How can a small protein grip a surface where a few nonpolar side chains lie among many charges? The site considered here, on a bacterial AlpA family phage regulatory protein, offers an exposed phenylalanine among lysines, arginines and glutamates. A binder has to cover the greasy part while compensating any charged group that it pulls away from water.

The target sequence is: MHNSLPPAGFLRLPQIVGDPKRGIPAIIPVSKSTWFEGIKSGRYPAGVKLSERCTAWRVSDILALIEQTKGKEVVA

The starting design, a helical minibinder of 71 residues, is: SEAARRAEIASLLTPVLRKLAKGEGDDDELAAEARRYLTKRYPEYADWTSDDLIEYMYIDYFDEIFYNFNQ

Every structure and binding outcome here is predicted by computation, and none is measured. Each variant is made from and compared with the best design so far, called the parent sequence.

## Variant 1: Y58F

Y58, on the binder's third helix, lies against target K32, S33 and F36. What happens when Y58F removes its hydroxyl?

Predicted binding is essentially unchanged, and the parent sequence stays. F58 still meets S33 and F36, though the K32 contact goes, as does one between binder D51 and target P14. The hydroxyl appears dispensable.

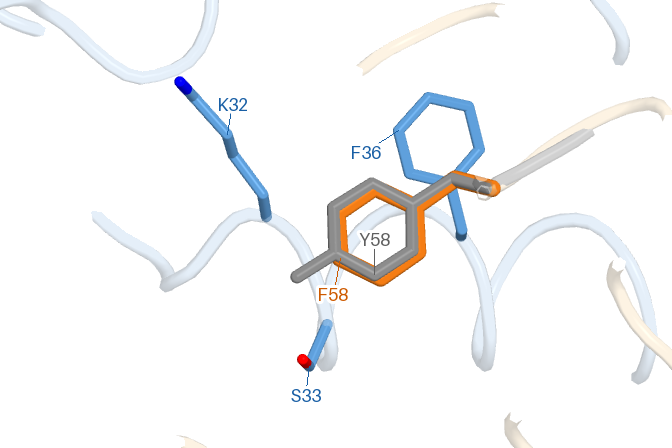
Y58F beside target K32, S33 and F36, with the old side chain gray, the new one orange and target residues blue. The close-ups each come from a single predicted structure, whose polar contacts are dashed; the discussion ignores those that don't recur across predictions.

## Variant 2: F66T

Farther along that helix, F66 rests on target S33. Does it matter if F66T replaces the ring with a small polar group?

The calculation has no real preference, so the substitution is not kept. T66 makes no lasting contact, and binder D51 again leaves target P14. The ring probably contributes little.

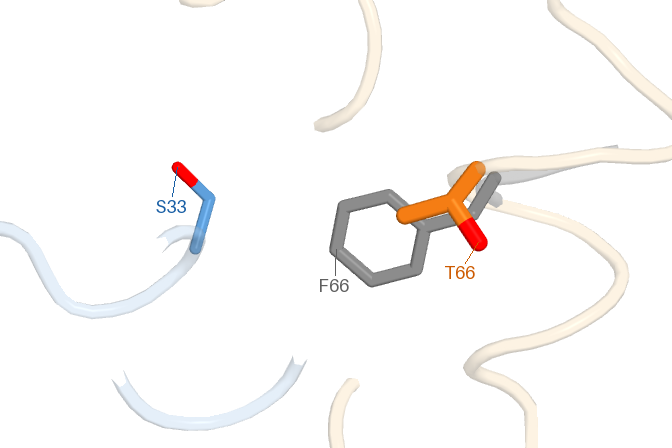
F66T shown with target S33.

## Variant 3: W48E

The binder's loop residue W48 leans on target R53. How does W48E, which offers that arginine an opposite charge, compare?

It is predicted to bind worse and is dropped. E48 touches R53 and forms a salt bridge with it, but binder D47 and D52 lose theirs, and D47 also loses its backbone hydrogen bond. The new acid seems to displace existing partners.

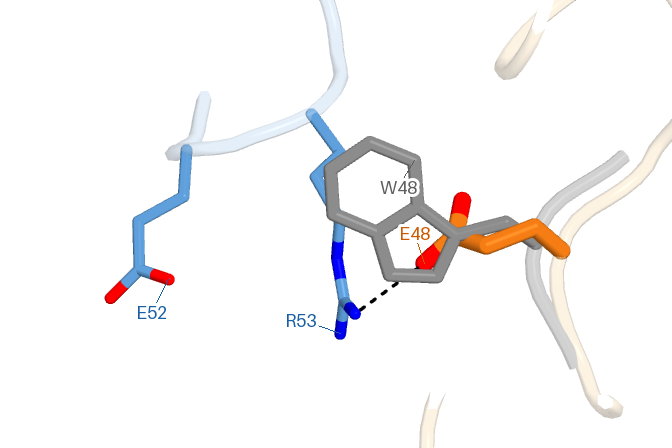
W48E near target E52 and R53.

## Variant 4: R5L and D52E

R5, in the binder's first helix, has no stable target contact, while D52, in the third, pairs with target R12 and R53. What follows from combining R5L with D52E?

This variant is predicted to bind far better and becomes the parent sequence. L5 makes no contact, and E52 lies along R53, keeping only that salt bridge. Binder D51 and D60 lose contact with target P14 and K49, respectively. The longer acid may reach R53 more comfortably, but the contacts do not explain so large a gain, and neither substitution is tested alone.

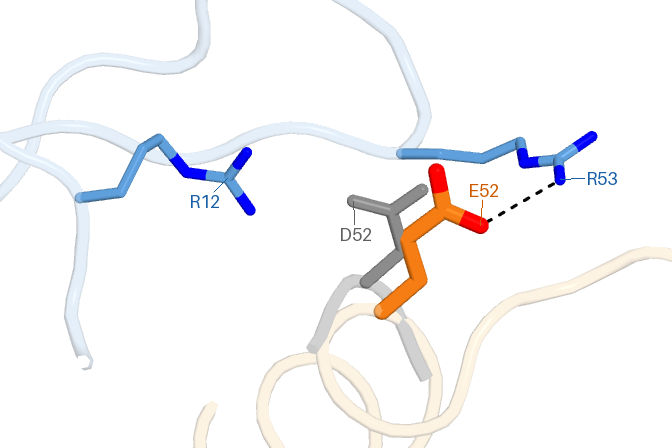
D52E with target R12 and R53.

## Variant 5: T49V, I54M, I59W and F66Y

Binder T49 and I54 graze target R53 and K32, respectively. I59 sits against target F36 and T55, and F66 now touches S33 and E37. What do T49V, I54M, I59W and F66Y do together?

The predicted effect is strongly negative, and none is retained. The variant cannot be placed reliably on the target, so there are no new contacts to read. Crowding by tryptophan at position 59 is one plausible cause, though any of the four could contribute.

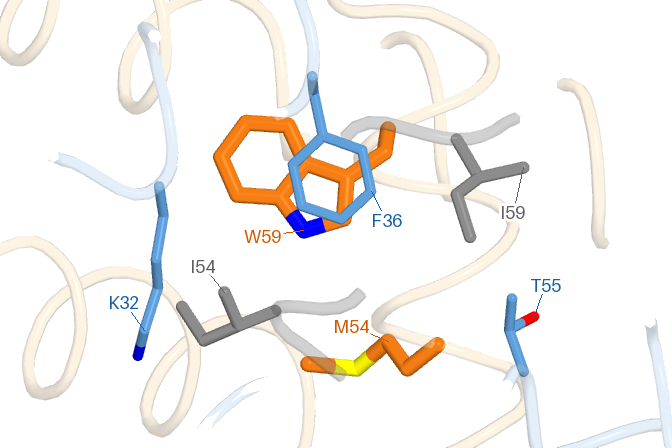
I59W and I54M laid onto the earlier design's pose, with target K32, F36 and T55.

## Variant 6: I59Y and F66T

I59Y puts an aromatic ring where isoleucine meets target F36 and T55, while F66T removes the ring beside target S33 and E37. How does this exchange fare?

The calculation disfavors it, and the parent sequence stands. Y59 keeps both contacts, reaches target G47 and W57, and hydrogen-bonds to the G47 backbone. T66 disengages, while binder D60 and D63 gain salt bridges to target K49 and K40. Since F66T alone is neutral in the starting design, suspicion falls on the bulky tyrosine. Additional contacts need not mean a better fit.

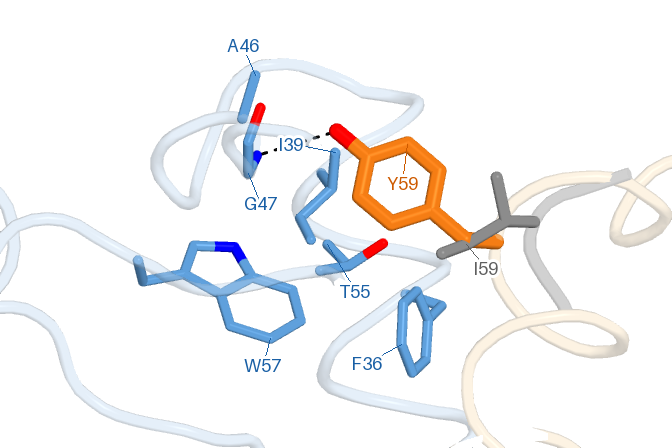
I59Y among target F36, I39, A46, G47, T55 and W57.

## Variant 7: D27L, D47K, D51L and I54S

Binder D27, in the second helix, pairs with target K32, which I54 also brushes. D47 pairs with target R53, and D51 with R22. Where do D27L, D47K, D51L and I54S lead?

The result is expected to be a much weaker binder and is discarded. No dependable bound arrangement emerges. Removing three acids that face positive residues, and making one of them positive too, probably undoes the charge match, although individual effects cannot be separated.

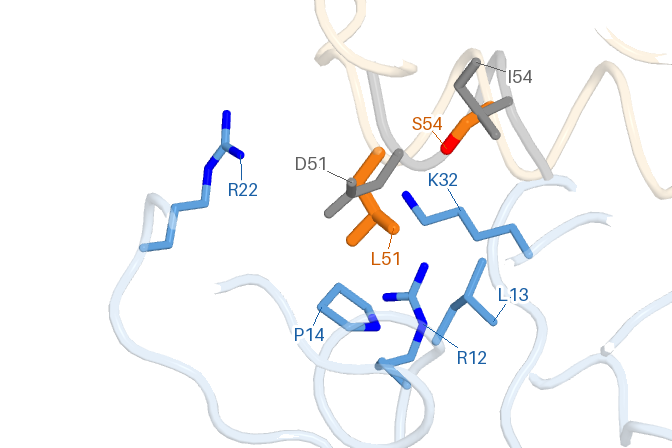
D51L and I54S with target R12, L13, P14, R22 and K32.

## Variant 8: Y58F and D60N

Binder Y58 still touches target K32, S33 and F36, whereas nearby D60 currently lacks a steady partner. Does pairing Y58F with the charge-removing D60N change anything?

Predicted binding stays about level, so neither is adopted. F58 keeps all three contacts and N60 makes none. The ring apparently does the work at position 58, and an unpaired acid seems to cost little to lose.

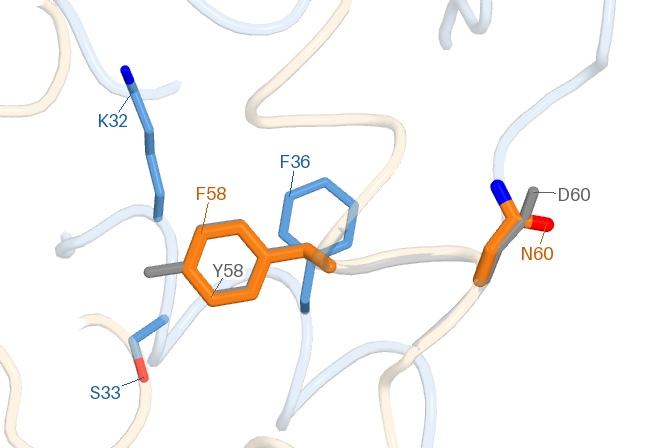
Y58F and D60N with target K32, S33 and F36.

## Variant 9: E52D and F66I

E52D shortens the acid paired with target R53, and F66I replaces the ring against target S33 and E37. Charge is conserved, but is predicted binding?

The pair is predicted to impair binding severely and is rejected. D52 bridges to target R12 instead of R53, and I66 only skims S33. Binder D47 loses its backbone hydrogen bond to R53 and D27 its packing against target K32, although D63 gains target K40. Because position 66 tolerates other replacements, this result and variant 4 both suggest that glutamate's extra methylene matters.

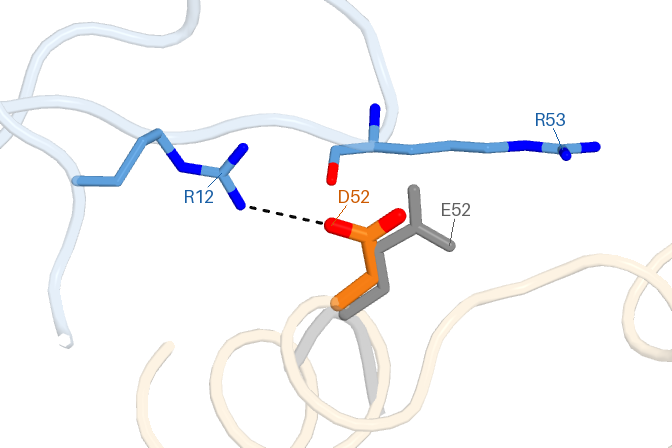
E52D beside target R12 and R53.

## Variant 10: D51M

Near the start of the binder's third helix, D51 forms a salt bridge with target R22. What does the flexible, nonpolar side chain of D51M bring?

The predicted effect is negative, so D51 stays. M51 settles against target P14, while binder I54 gains contact with target K32 and D63 with K40. These additions apparently fail to repay the lost pairing with R22.

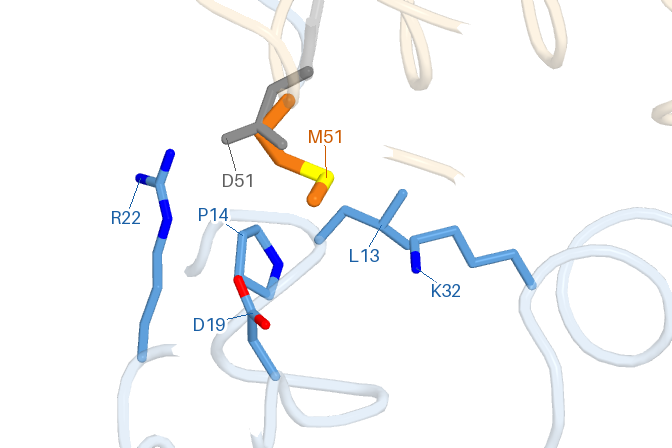
D51M among target L13, P14, D19, R22 and K32.

## Variant 11: F62D

F62, on the binder's third helix, lies across target F36, E37 and K40. With a ring, an acid and a base nearby, how is F62D received?

It is strongly disfavored by the calculation and is left behind. D62 finds no steady partner, and binder D27 stops packing against target K32, even as D60 and D63 pair with target K49 and K40. The likely costs are lost nonpolar cover over F36 and a negative charge near E37.

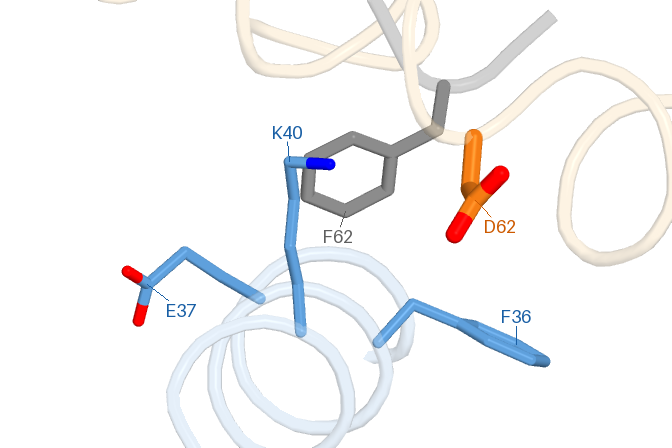
F62D with target F36, E37 and K40.

## Variant 12: F62M and F66L

Binder F62 and F66 together cover target S33, F36, E37 and K40. What if F62M and F66L exchange both rings for nonaromatic, greasy side chains?

The variant is expected to bind about as well as the parent sequence, which remains in place. M62 touches F36 and E37, and L66 touches E37. Binder D63 picks up K40, while D47 loses its backbone hydrogen bond to target R53. Set beside F62D, this suggests that position 62 needs nonpolar bulk more than aromaticity.

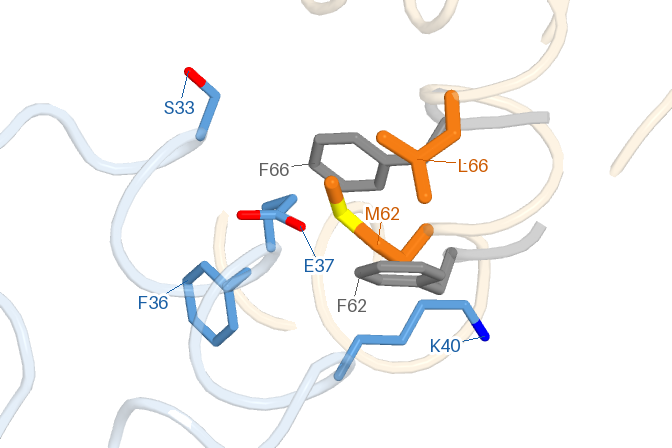
F62M and F66L near target S33, F36, E37 and K40.

## Variant 13: D47Y

In the binder's loop, D47 holds target R53 through both a salt bridge and a backbone hydrogen bond. What is the effect of D47Y?

Binding is predicted to be worse, and the aspartate is retained. Y47 preserves the backbone hydrogen bond but cannot supply the salt bridge. With no other contact changing, the missing charge is the simplest explanation.

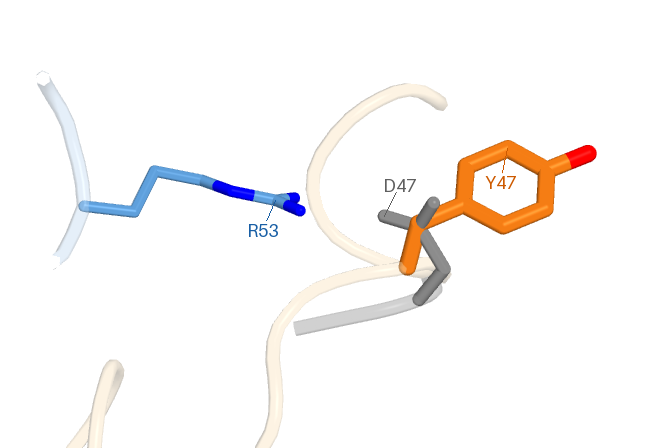
D47Y beside target R53.

## Variant 14: L5R, Y58F, I59V and F66D

Binder L5 has no target partner. Y58 touches target K32, S33 and F36, I59 meets F36 and T55, and F66 rests on S33 and E37. How do L5R, Y58F, I59V and F66D add up?

Together they are predicted to improve binding, and all four enter the parent sequence. R5 makes no steady contact, F58 keeps K32 and F36, V59 keeps F36 and T55, and D66 bridges to target K40. Binder W48, I54 and E55 gain packing against target E52, K32 and C54, respectively, while binder D27 and E55 lose packing against target K32 and L13. Smaller side chains may let the helix seat more snugly, helped by the new salt bridge, but no single substitution can take the credit.

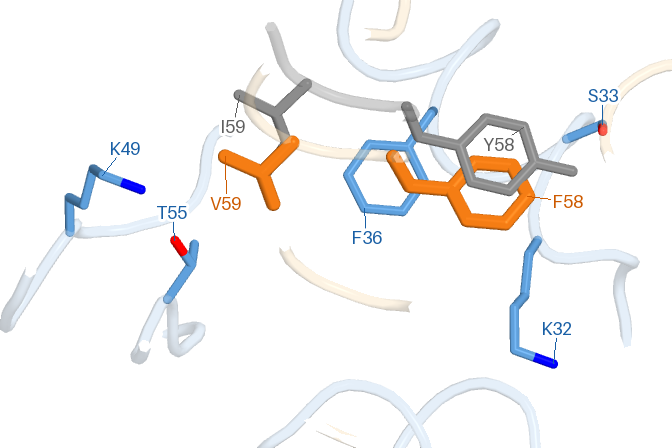
Y58F and I59V with target K32, S33, F36, K49 and T55.

## Variant 15: Y56F and D60N

On the binder's third helix, Y56 just reaches target E52, and D60 now pairs with target K49. Do Y56F and D60N shift the balance?

The calculation finds little difference, and neither is carried forward. F56 has no lasting contact, and N60 only brushes K49. That salt bridge seems to be worth little, perhaps because water competes well for both partners.

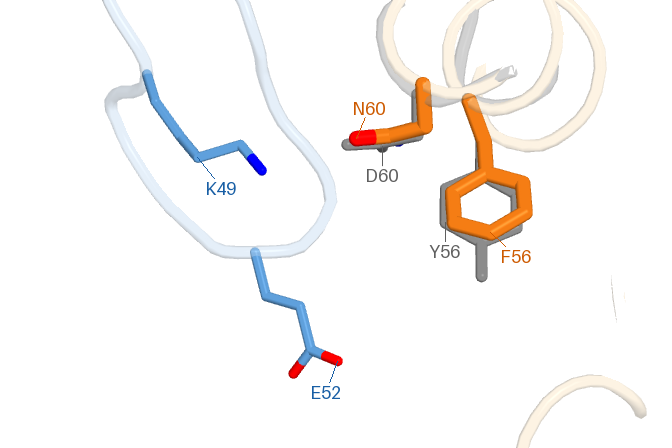
D60N and Y56F with target K49 and E52.

## Variant 16: F69K

F69, near the end of the binder's third helix, makes no consistent contact with the target. What happens when F69K places a positive charge there?

The substitution is favored by the calculation and is kept. K69 forms a salt bridge with target E37. The long lysine probably helps by reaching an acid for which phenylalanine offers no complementary charge.

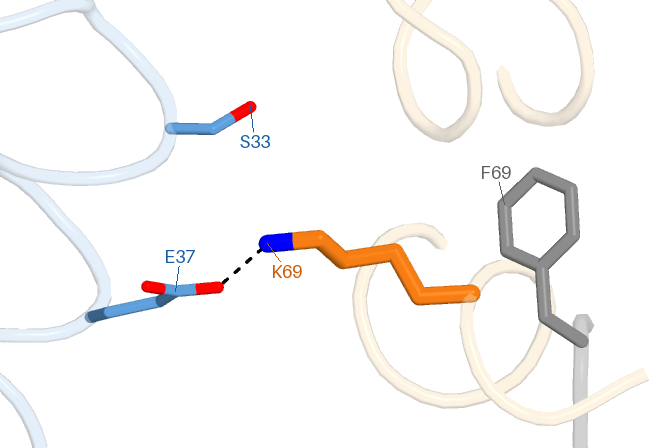
F69K near target S33 and E37.

## The resulting design and its interface

Variant 16 is the best overall and is predicted to bind far better than the starting design. It carries D52E, Y58F, I59V, F66D and F69K. Position 5 is arginine again and now pairs with target E52.

Its sequence is: SEAARRAEIASLLTPVLRKLAKGEGDDDELAAEARRYLTKRYPEYADWTSDELIEYMFVDYFDEIDYNKNQ

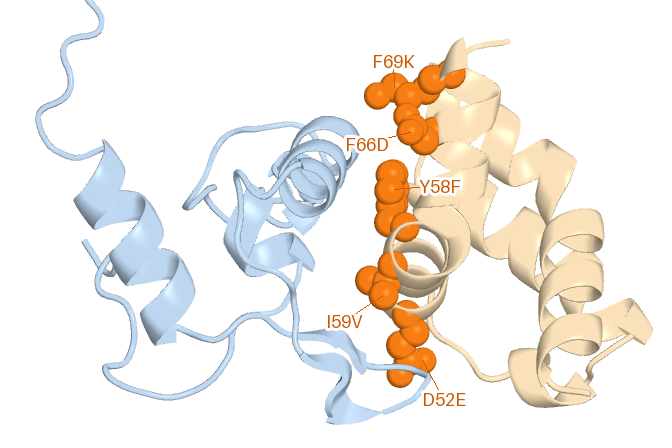
The final complex, with the target pale blue, the binder pale orange and side chains that differ from the start as orange spheres.

The predictions favor a compact nonpolar patch over target F36, made of an aromatic ring at binder position 58, a small branched residue at 59, and phenylalanine at 62, where methionine also seems tolerated.

Around that patch, they favor acids matched to the target's positive charges. Target R53 is best served by binder D47, W48 and the longer acid E52, and target R22 by binder D51. Binder D26 and D28 pair with target K21, D27 with K32, and E55 with R12, though none of these is tested alone. Toward the binder's end, D63 and D66 meet target K40, and a lysine at 69 is favored opposite target E37. Positions 60 and 66 appear more forgiving.

The predictions argue against large aromatics at binder position 59, aspartate at 62 or 52, an acid in place of W48, and loss of the negative charge at 47 or 51.